Mutating a nanobody against a bAvd-like domain-containing protein

The target is a bAvd-like domain-containing protein, possibly just one domain of it: MKNDYPLYVKWIDVSIWIFGRTERFPKNLRYSLAQKMDNICLDILELIVQTIYSSSKREYLNKINLKLDVLRTLIQMAYKMKLLAENQYQYISRELLESGKMVGGWLKSA

The starting binder is a 113-residue nanobody (VHH): EVQLVESGGGVVQPGGSLRLSCVASRIDVSSLFMAWYRQTPGNQRDWLATIIFDGTTRYADSVKGRFTVSRDNAKNTVYLQMNSLRPEDTALYYCRDLIHKYWGQGTLVTVSS

Predicted complex (target, then binder):
């Protein structure tokens, strides 16, 4: 079951949280920063599912790492633009770090 | 155009149950993220539950164990089964497409003695 994978469970919750934040971004950012952040969340979710069901897990896990790096950069940009409060930025930064640790652990056993 | 239409709200006594429905048009409820929110006057909308494309569900701590989200793909409908209702559950309830950012019109739930 996909629910047996901690990364899968966490990523659904992370995505829901991010969607709630990007919803509140200024409308001029809807089709740029907000959309890119939302799409990266969906891309990572798809890659997690592909990892679960693929015999060639390492390729997908590496792609997740790249997307996490991009997302972390966009989160930092959103914070610098004052779109995230400091506590929100600290929260999501920790969630992304924990997700990266889960990917790294998965890579060691892949 | 995408439409999300909630129904099933009403007045119920504490401890009672209600089942809300959200009928969607021009989007497929089975494809992405569908969620339930609620709102009290003067407050922002609070996330309650989500069901995603593979049937996985997630719940806010405040409703875990009492509320159940489900869907019927043939009817293009998402449900929220609400049990053990409390006065603090009184709110306007919305369904939402989290990806395309569509909201329904809301259905009022009143829990009063």
């Amino acid at each position: 079951m996909k629910n047996d994978y901690p990364l899968y469970v966490k990523w659904i919750d992370v995505s829901i949280w991010i969607f709630g934040r990007t919803e509140r971004f200024p409308k001029n950012l809807r089709y740029s920063l907000a959309q890119k952040m939302d799409n990266i969340c969906l891309d990572i979710l798809e890659l997690i599912v592909q990892t679960i069901y693929s015999s060639s897990k390492r390729e997908y896990l590496n792609k997740i790492n790249l997307k996490l790096d991009v997302l972390r950069t966009l989160i930092q940009m959103a914070y610098k633009m004052k779109l995230l409060a400091e506590n929100q930025y600290q929260y999501i930064s920790r969630e992304l770090l924990e997700s990266g640790k889960m990917v790294g652990g998965w890579l060691k056993s892949a | 155009e995408v439409q999300l239409v909630e129904s099933g709200g009403g007045v119920v006594q504490p401890g009672g149950s209600l089942r809300l429905s959200c009928v969607a048009s021009r989007i497929d409820v089975s494809s992405l993220f569908m969620a339930w929110y609620r709102q009290t006057p003067g407050n922002q909308r609070d996330w309650l539950a989500t069901i995603i494309f593979d049937g996985t569900t997630r719940y806010a701590d405040s409703v875990k164990g009492r509320f159940t989200v489900s869907r019927d793909n043939a009817k293009n409908t998402v449900y929220l089964q609400m049990n053990s209702l409390r006065p603090e559950d009184t709110a306007l309830y919305y369904c939402r497409d989290l990806i395309h950012k569509y909201w329904g019109q809301g259905t009022l739930v009143t829990v009063s003695s």

Numbering is sequential along each chain, not an antibody scheme. All the complexes here are computer models, and the binding outcomes are predictions drawn from them rather than measurements.

The nanobody sits against a helical surface. Its F33 (CDR1), W47 (framework), T50, I52 and F53 (CDR2), and L98 and I99 (CDR3) cover a hydrophobic patch made of target I12, I16, F19, L42 and L45. Around that patch, binder D54, R58, R96 and K101 form salt bridges with target K2, D13, E23 and D38, respectively. Each mutant is built on the baseline, meaning the best design so far, and compared with it.

1. F33G changes the CDR1 phenylalanine that rests against target F19, L42 and L45. Modeling suggests that the binder loses a great deal of affinity. No reliable bound arrangement emerges, so there are no new contacts to read. Glycine has no side chain and probably leaves a hole over the hydrophobic patch.

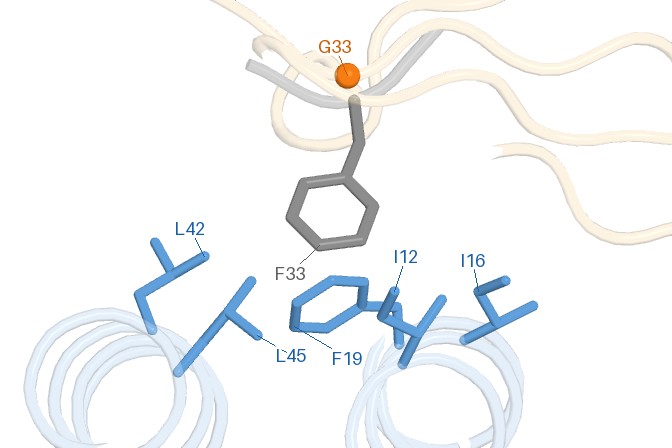
F33G overlaid on the earlier design's pose near target I16, F19, L42 and L45, with the old side chain gray, the new residue orange and target residues blue. Here and below, any dashes link polar atoms that lie close in one sampled model; the text goes by what most predictions agree on, which may be fewer bonds.

2. D54N alters a CDR2 aspartate that lies against target K2, forms a salt bridge with it and hydrogen-bonds to target Y8. All told, this mutant is predicted to bind far more weakly, and its placement is uncertain. Asparagine keeps roughly the shape while dropping the charge, but one substitution cannot establish that charge is what matters.

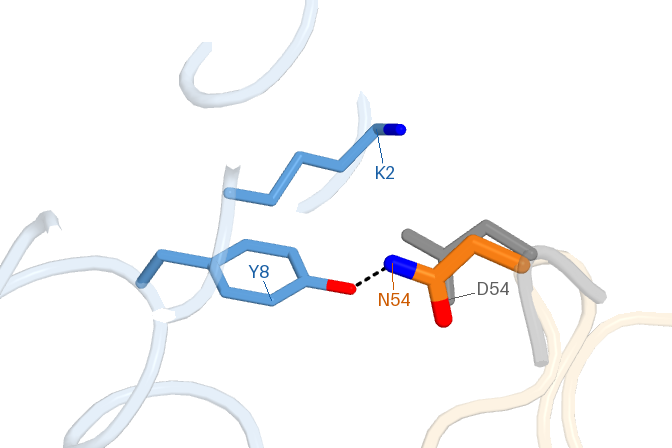
D54N beside target K2 and Y8.

3. R58I replaces the CDR2 arginine that runs along target I12 and I16 and pairs with target D13. The modeled interaction is badly undermined, with no trustworthy pose. Arginine offers a greasy stem and a charged tip, and isoleucine can presumably stand in only for the stem.

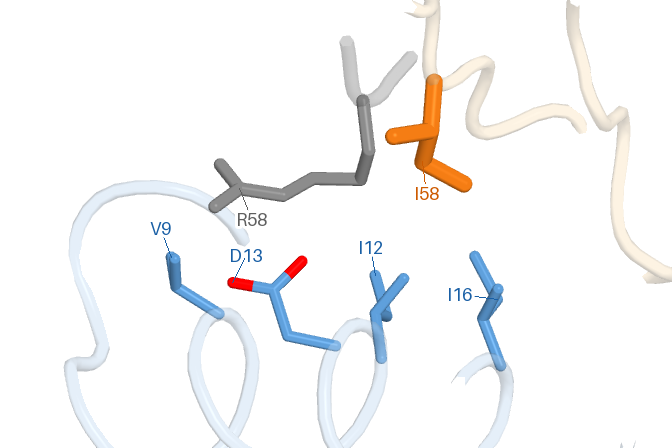
R58I with target V9, I12, D13 and I16.

4. D54E returns to the aspartate facing target K2 and Y8. The predicted effect on target engagement is a large reduction, and the model cannot settle on a complex. Keeping the negative charge is evidently not enough. The extra methylene may put the carboxylate out of position.

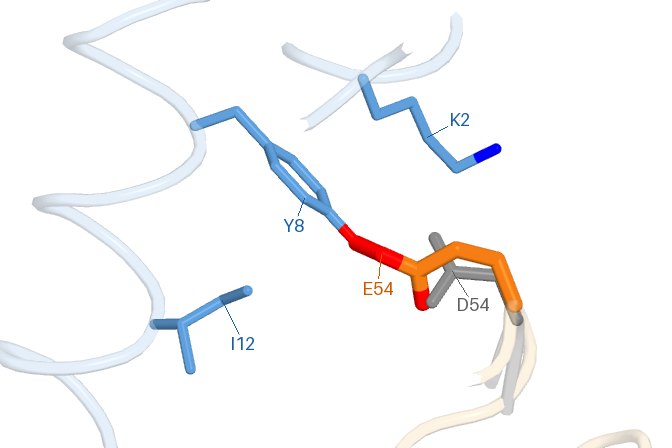
D54E with target K2, Y8 and I12.

5. L98Y swaps the CDR3 leucine touching target F19. This binder is expected to underperform the baseline, though by less than the preceding mutants. Its docking is also uncertain. A larger ring with a polar hydroxyl may fit poorly where leucine meets the hydrophobic patch.

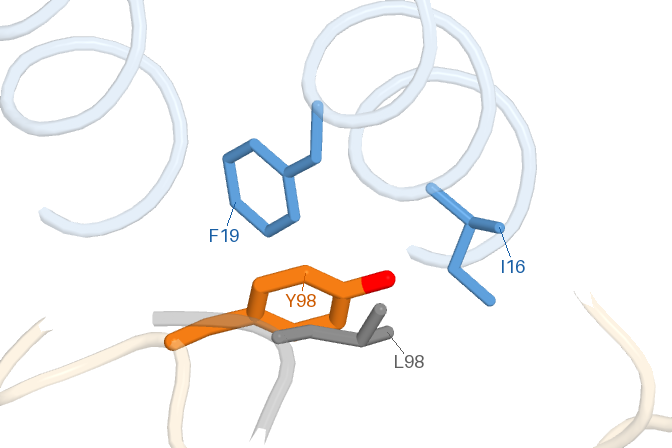
L98Y next to target I16 and F19.

6. D54T puts threonine in place of the aspartate that pairs with target K2 and bonds to target Y8. Checked in silico, it looks like an upgrade, and it becomes the baseline. T54 still touches K2 and hydrogen-bonds to Y8, although the salt bridge is gone and binder I99 loses contact with target F19. So the charge is dispensable. Since asparagine and glutamate both fare badly, my guess is that a compact, branched side chain with a hydroxyl fits this spot better.

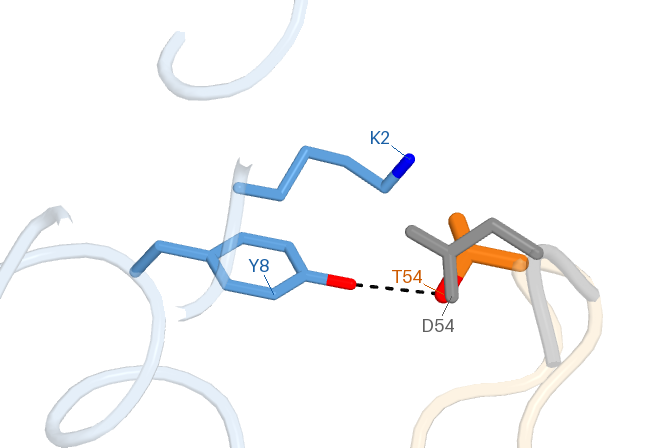
D54T beside target K2 and Y8.

7. T56V changes a CDR2 threonine that hydrogen-bonds to target Y8 and leans on both Y8 and target I12. Modeling points to a steep loss of affinity and gives no dependable pose. Valine is nearly the same shape with a methyl in place of the hydroxyl, which suggests that the hydrogen bond matters.

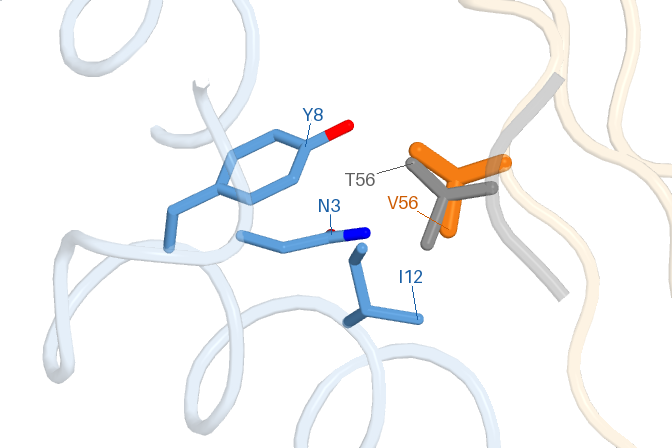
T56V among target N3, Y8 and I12.

8. R58N revisits the arginine spanning target I12, I16 and D13. Overall, the mutant is computed to bind much more weakly, and how it would sit is unresolved. Asparagine is polar but short and neutral, so it likely supplies neither the hydrophobic cover nor the salt bridge.

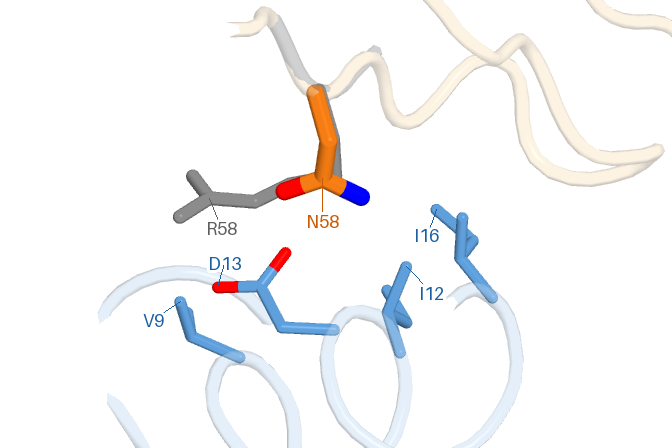
R58N overlaid on the earlier design's pose, with target V9, I12, D13 and I16.

9. R58H puts histidine at that same position over target I12, I16 and D13. The predicted interaction is severely weakened, again without a credible complex. Histidine is shorter than arginine and mostly uncharged at neutral pH. Taken together, the substitutions here suggest a need for both reach and positive charge.

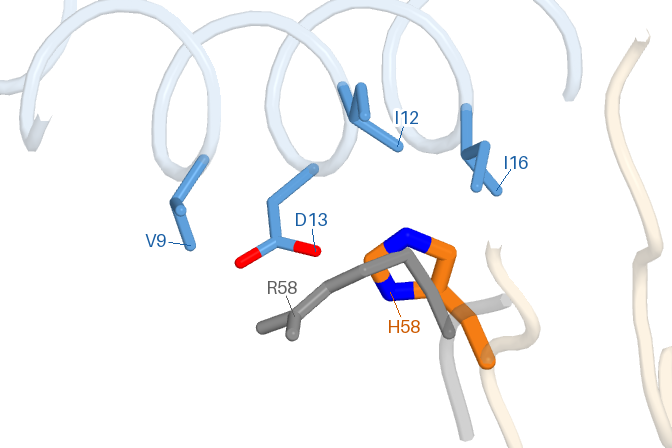
R58H facing target V9, I12, D13 and I16.

10. I99H replaces a CDR3 isoleucine whose contact in this baseline is target L42. Computed engagement falls far below the baseline, and the binder finds no well-defined position. A polar ring may be a poor neighbor for leucine, or it may disturb the loop.

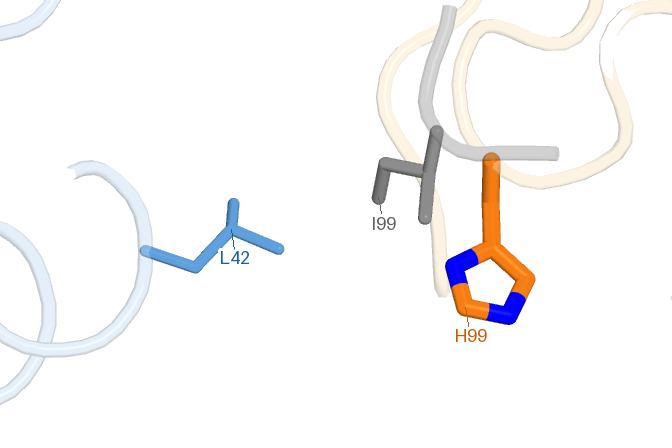
I99H overlaid on the earlier design's pose, near target L42.

11. H100F changes a CDR3 histidine that only grazes target R30. The mutant is predicted to trail the baseline by a wide margin, with no convincing pose. So slight a contact does not explain a change this large.

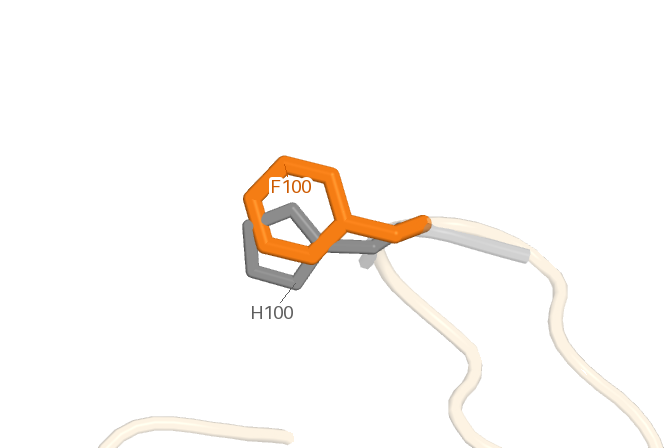
H100F, with no target residue close enough to draw.

12. K101T replaces a CDR3 lysine that hydrogen-bonds to target T22 and the backbone of target F19, lies along target E23 and forms a salt bridge with target D38. In silico this looks like a major downgrade, and the binding mode is unclear. Threonine probably lacks the length, as well as the charge, to tie those groups together.

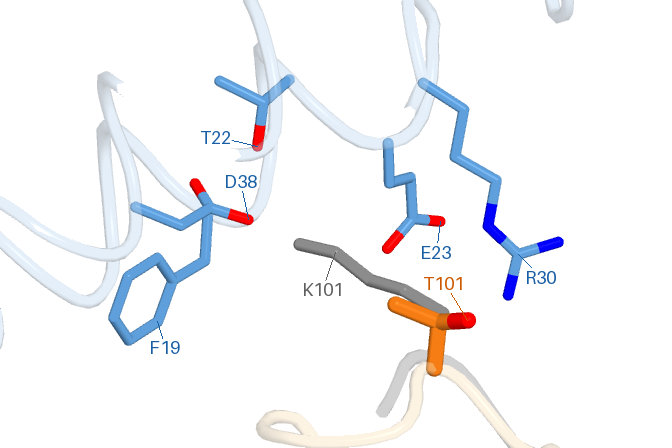
K101T overlaid on the earlier design's pose, with target F19, T22, E23, R30 and D38.

13. F33H alters the phenylalanine that now contacts target I16, F19, L42 and L45. Modeling indicates a heavy loss of affinity and cannot place the binder reliably. Histidine keeps a flat ring but is smaller and more polar. Together with the glycine result, that suggests the patch needs hydrophobic bulk.

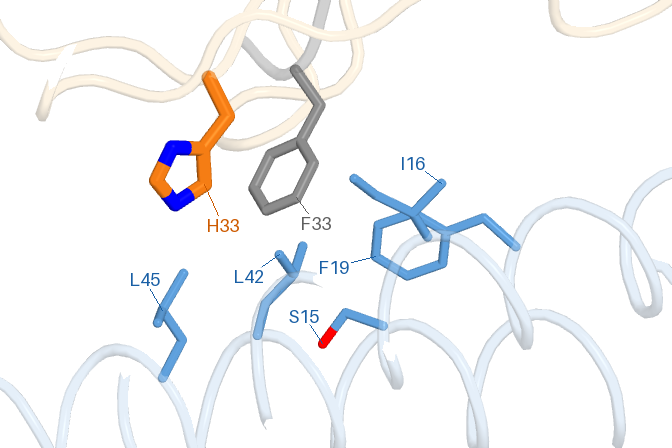
F33H with target S15, I16, F19, L42 and L45.

14. R96M replaces the CDR3 arginine that forms a salt bridge with target E23. On balance, this mutant is predicted to bind much more strongly, and it becomes the baseline, carrying D54T along. M96 rests against E23, and binder W103, in the framework, gains a hydrogen bond to that glutamate. Binder F33 also picks up target S15 and binder T56 bonds to target N3, while binder I99 lets go of target L42. Methionine may let the interface settle more snugly, with W103 giving E23 a polar partner in place of arginine.

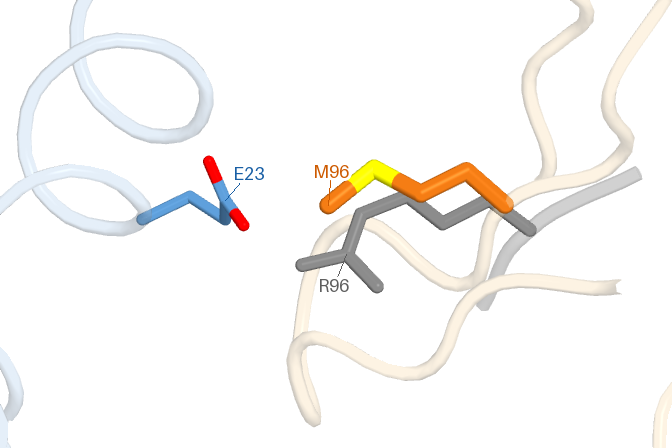
R96M beside target E23.

15. T56I changes the threonine that now hydrogen-bonds to target N3 and Y8 and sits against Y8 and target I12. The modeled interaction is greatly weakened. Binder I56 keeps only a nonpolar contact with Y8. Binder T54 also loses its contacts with target K2 and Y8, and binder L98 comes away from target I16. As with valine, the missing hydroxyl is the likely cause, and the added bulk may displace the neighboring T54.

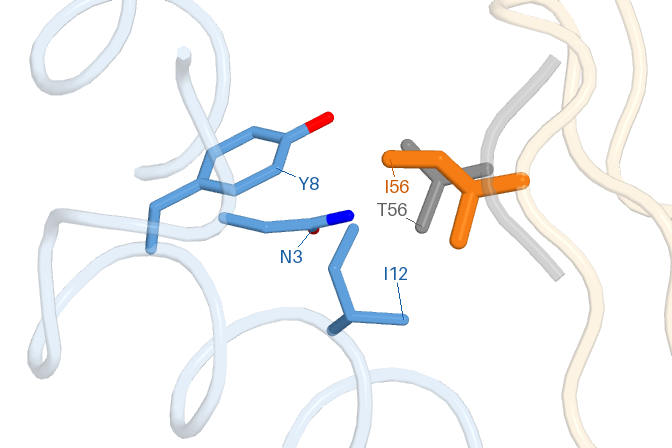
T56I among target N3, Y8 and I12.

16. H100F is tried on the baseline containing M96, where the histidine still just brushes target R30. Predicted engagement is sharply reduced. F100 makes a backbone hydrogen bond to R30, and binder I99 regains target F19 and L42. However, binder T54 loses target K2, and binder T56 loses target N3 and I12. The binder may be shifting toward its CDR3 contacts at the expense of CDR2, though why phenylalanine would cause that is unclear.

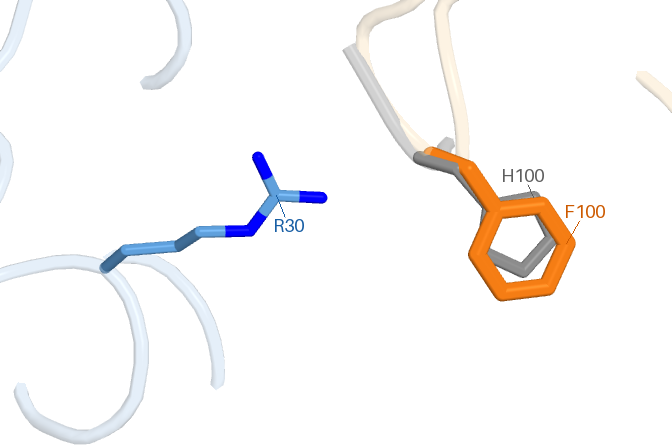
H100F near target R30.

The best design overall is D54T/R96M, which has a confidently modeled interface and is predicted to bind far better than the start: EVQLVESGGGVVQPGGSLRLSCVASRIDVSSLFMAWYRQTPGNQRDWLATIIFTGTTRYADSVKGRFTVSRDNAKNTVYLQMNSLRPEDTALYYCMDLIHKYWGQGTLVTVSS

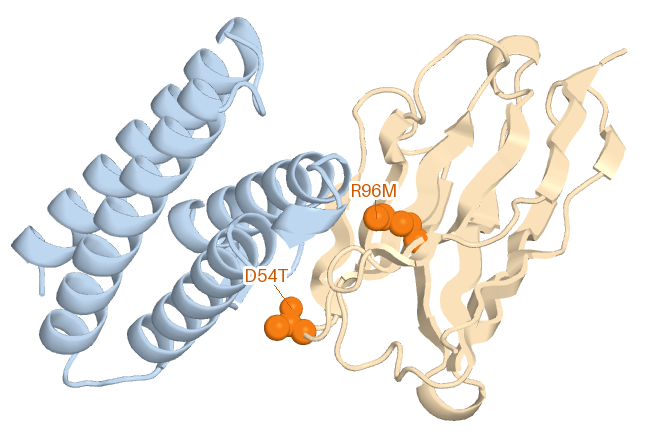
The final complex, with the target pale blue, the binder pale orange and the side chains that differ from the start as orange spheres.

So what does this target want? The predictions favor hydrophobic cover in the middle, with binder F33 over target I16, F19 and L45, and binder L98 beside I16 and F19. Binder W47, T50, I52 and F53 also cover the hydrophobic patch but are untested. Around it, the models favor small hydroxyl-bearing side chains at binder 54 and 56 for target Y8 and N3, and long, positive ones at binder 58 and 101 for target D13 and D38. At binder 96, neutral methionine is preferred to arginine, with W103 bonding to target E23.

The changes to avoid, going by these models, are shrinking F33 or making it polar, removing the hydroxyl at 56, shortening R58 or K101, and using asparagine or glutamate at 54. L98Y, I99H and H100F are disfavored too, even though I99 and H100 contribute little direct contact in the final model. Judge each salt bridge separately: the predictions favor keeping those to target D13 and D38, while those to target K2 and E23 can be traded for well-fitting neutral contacts.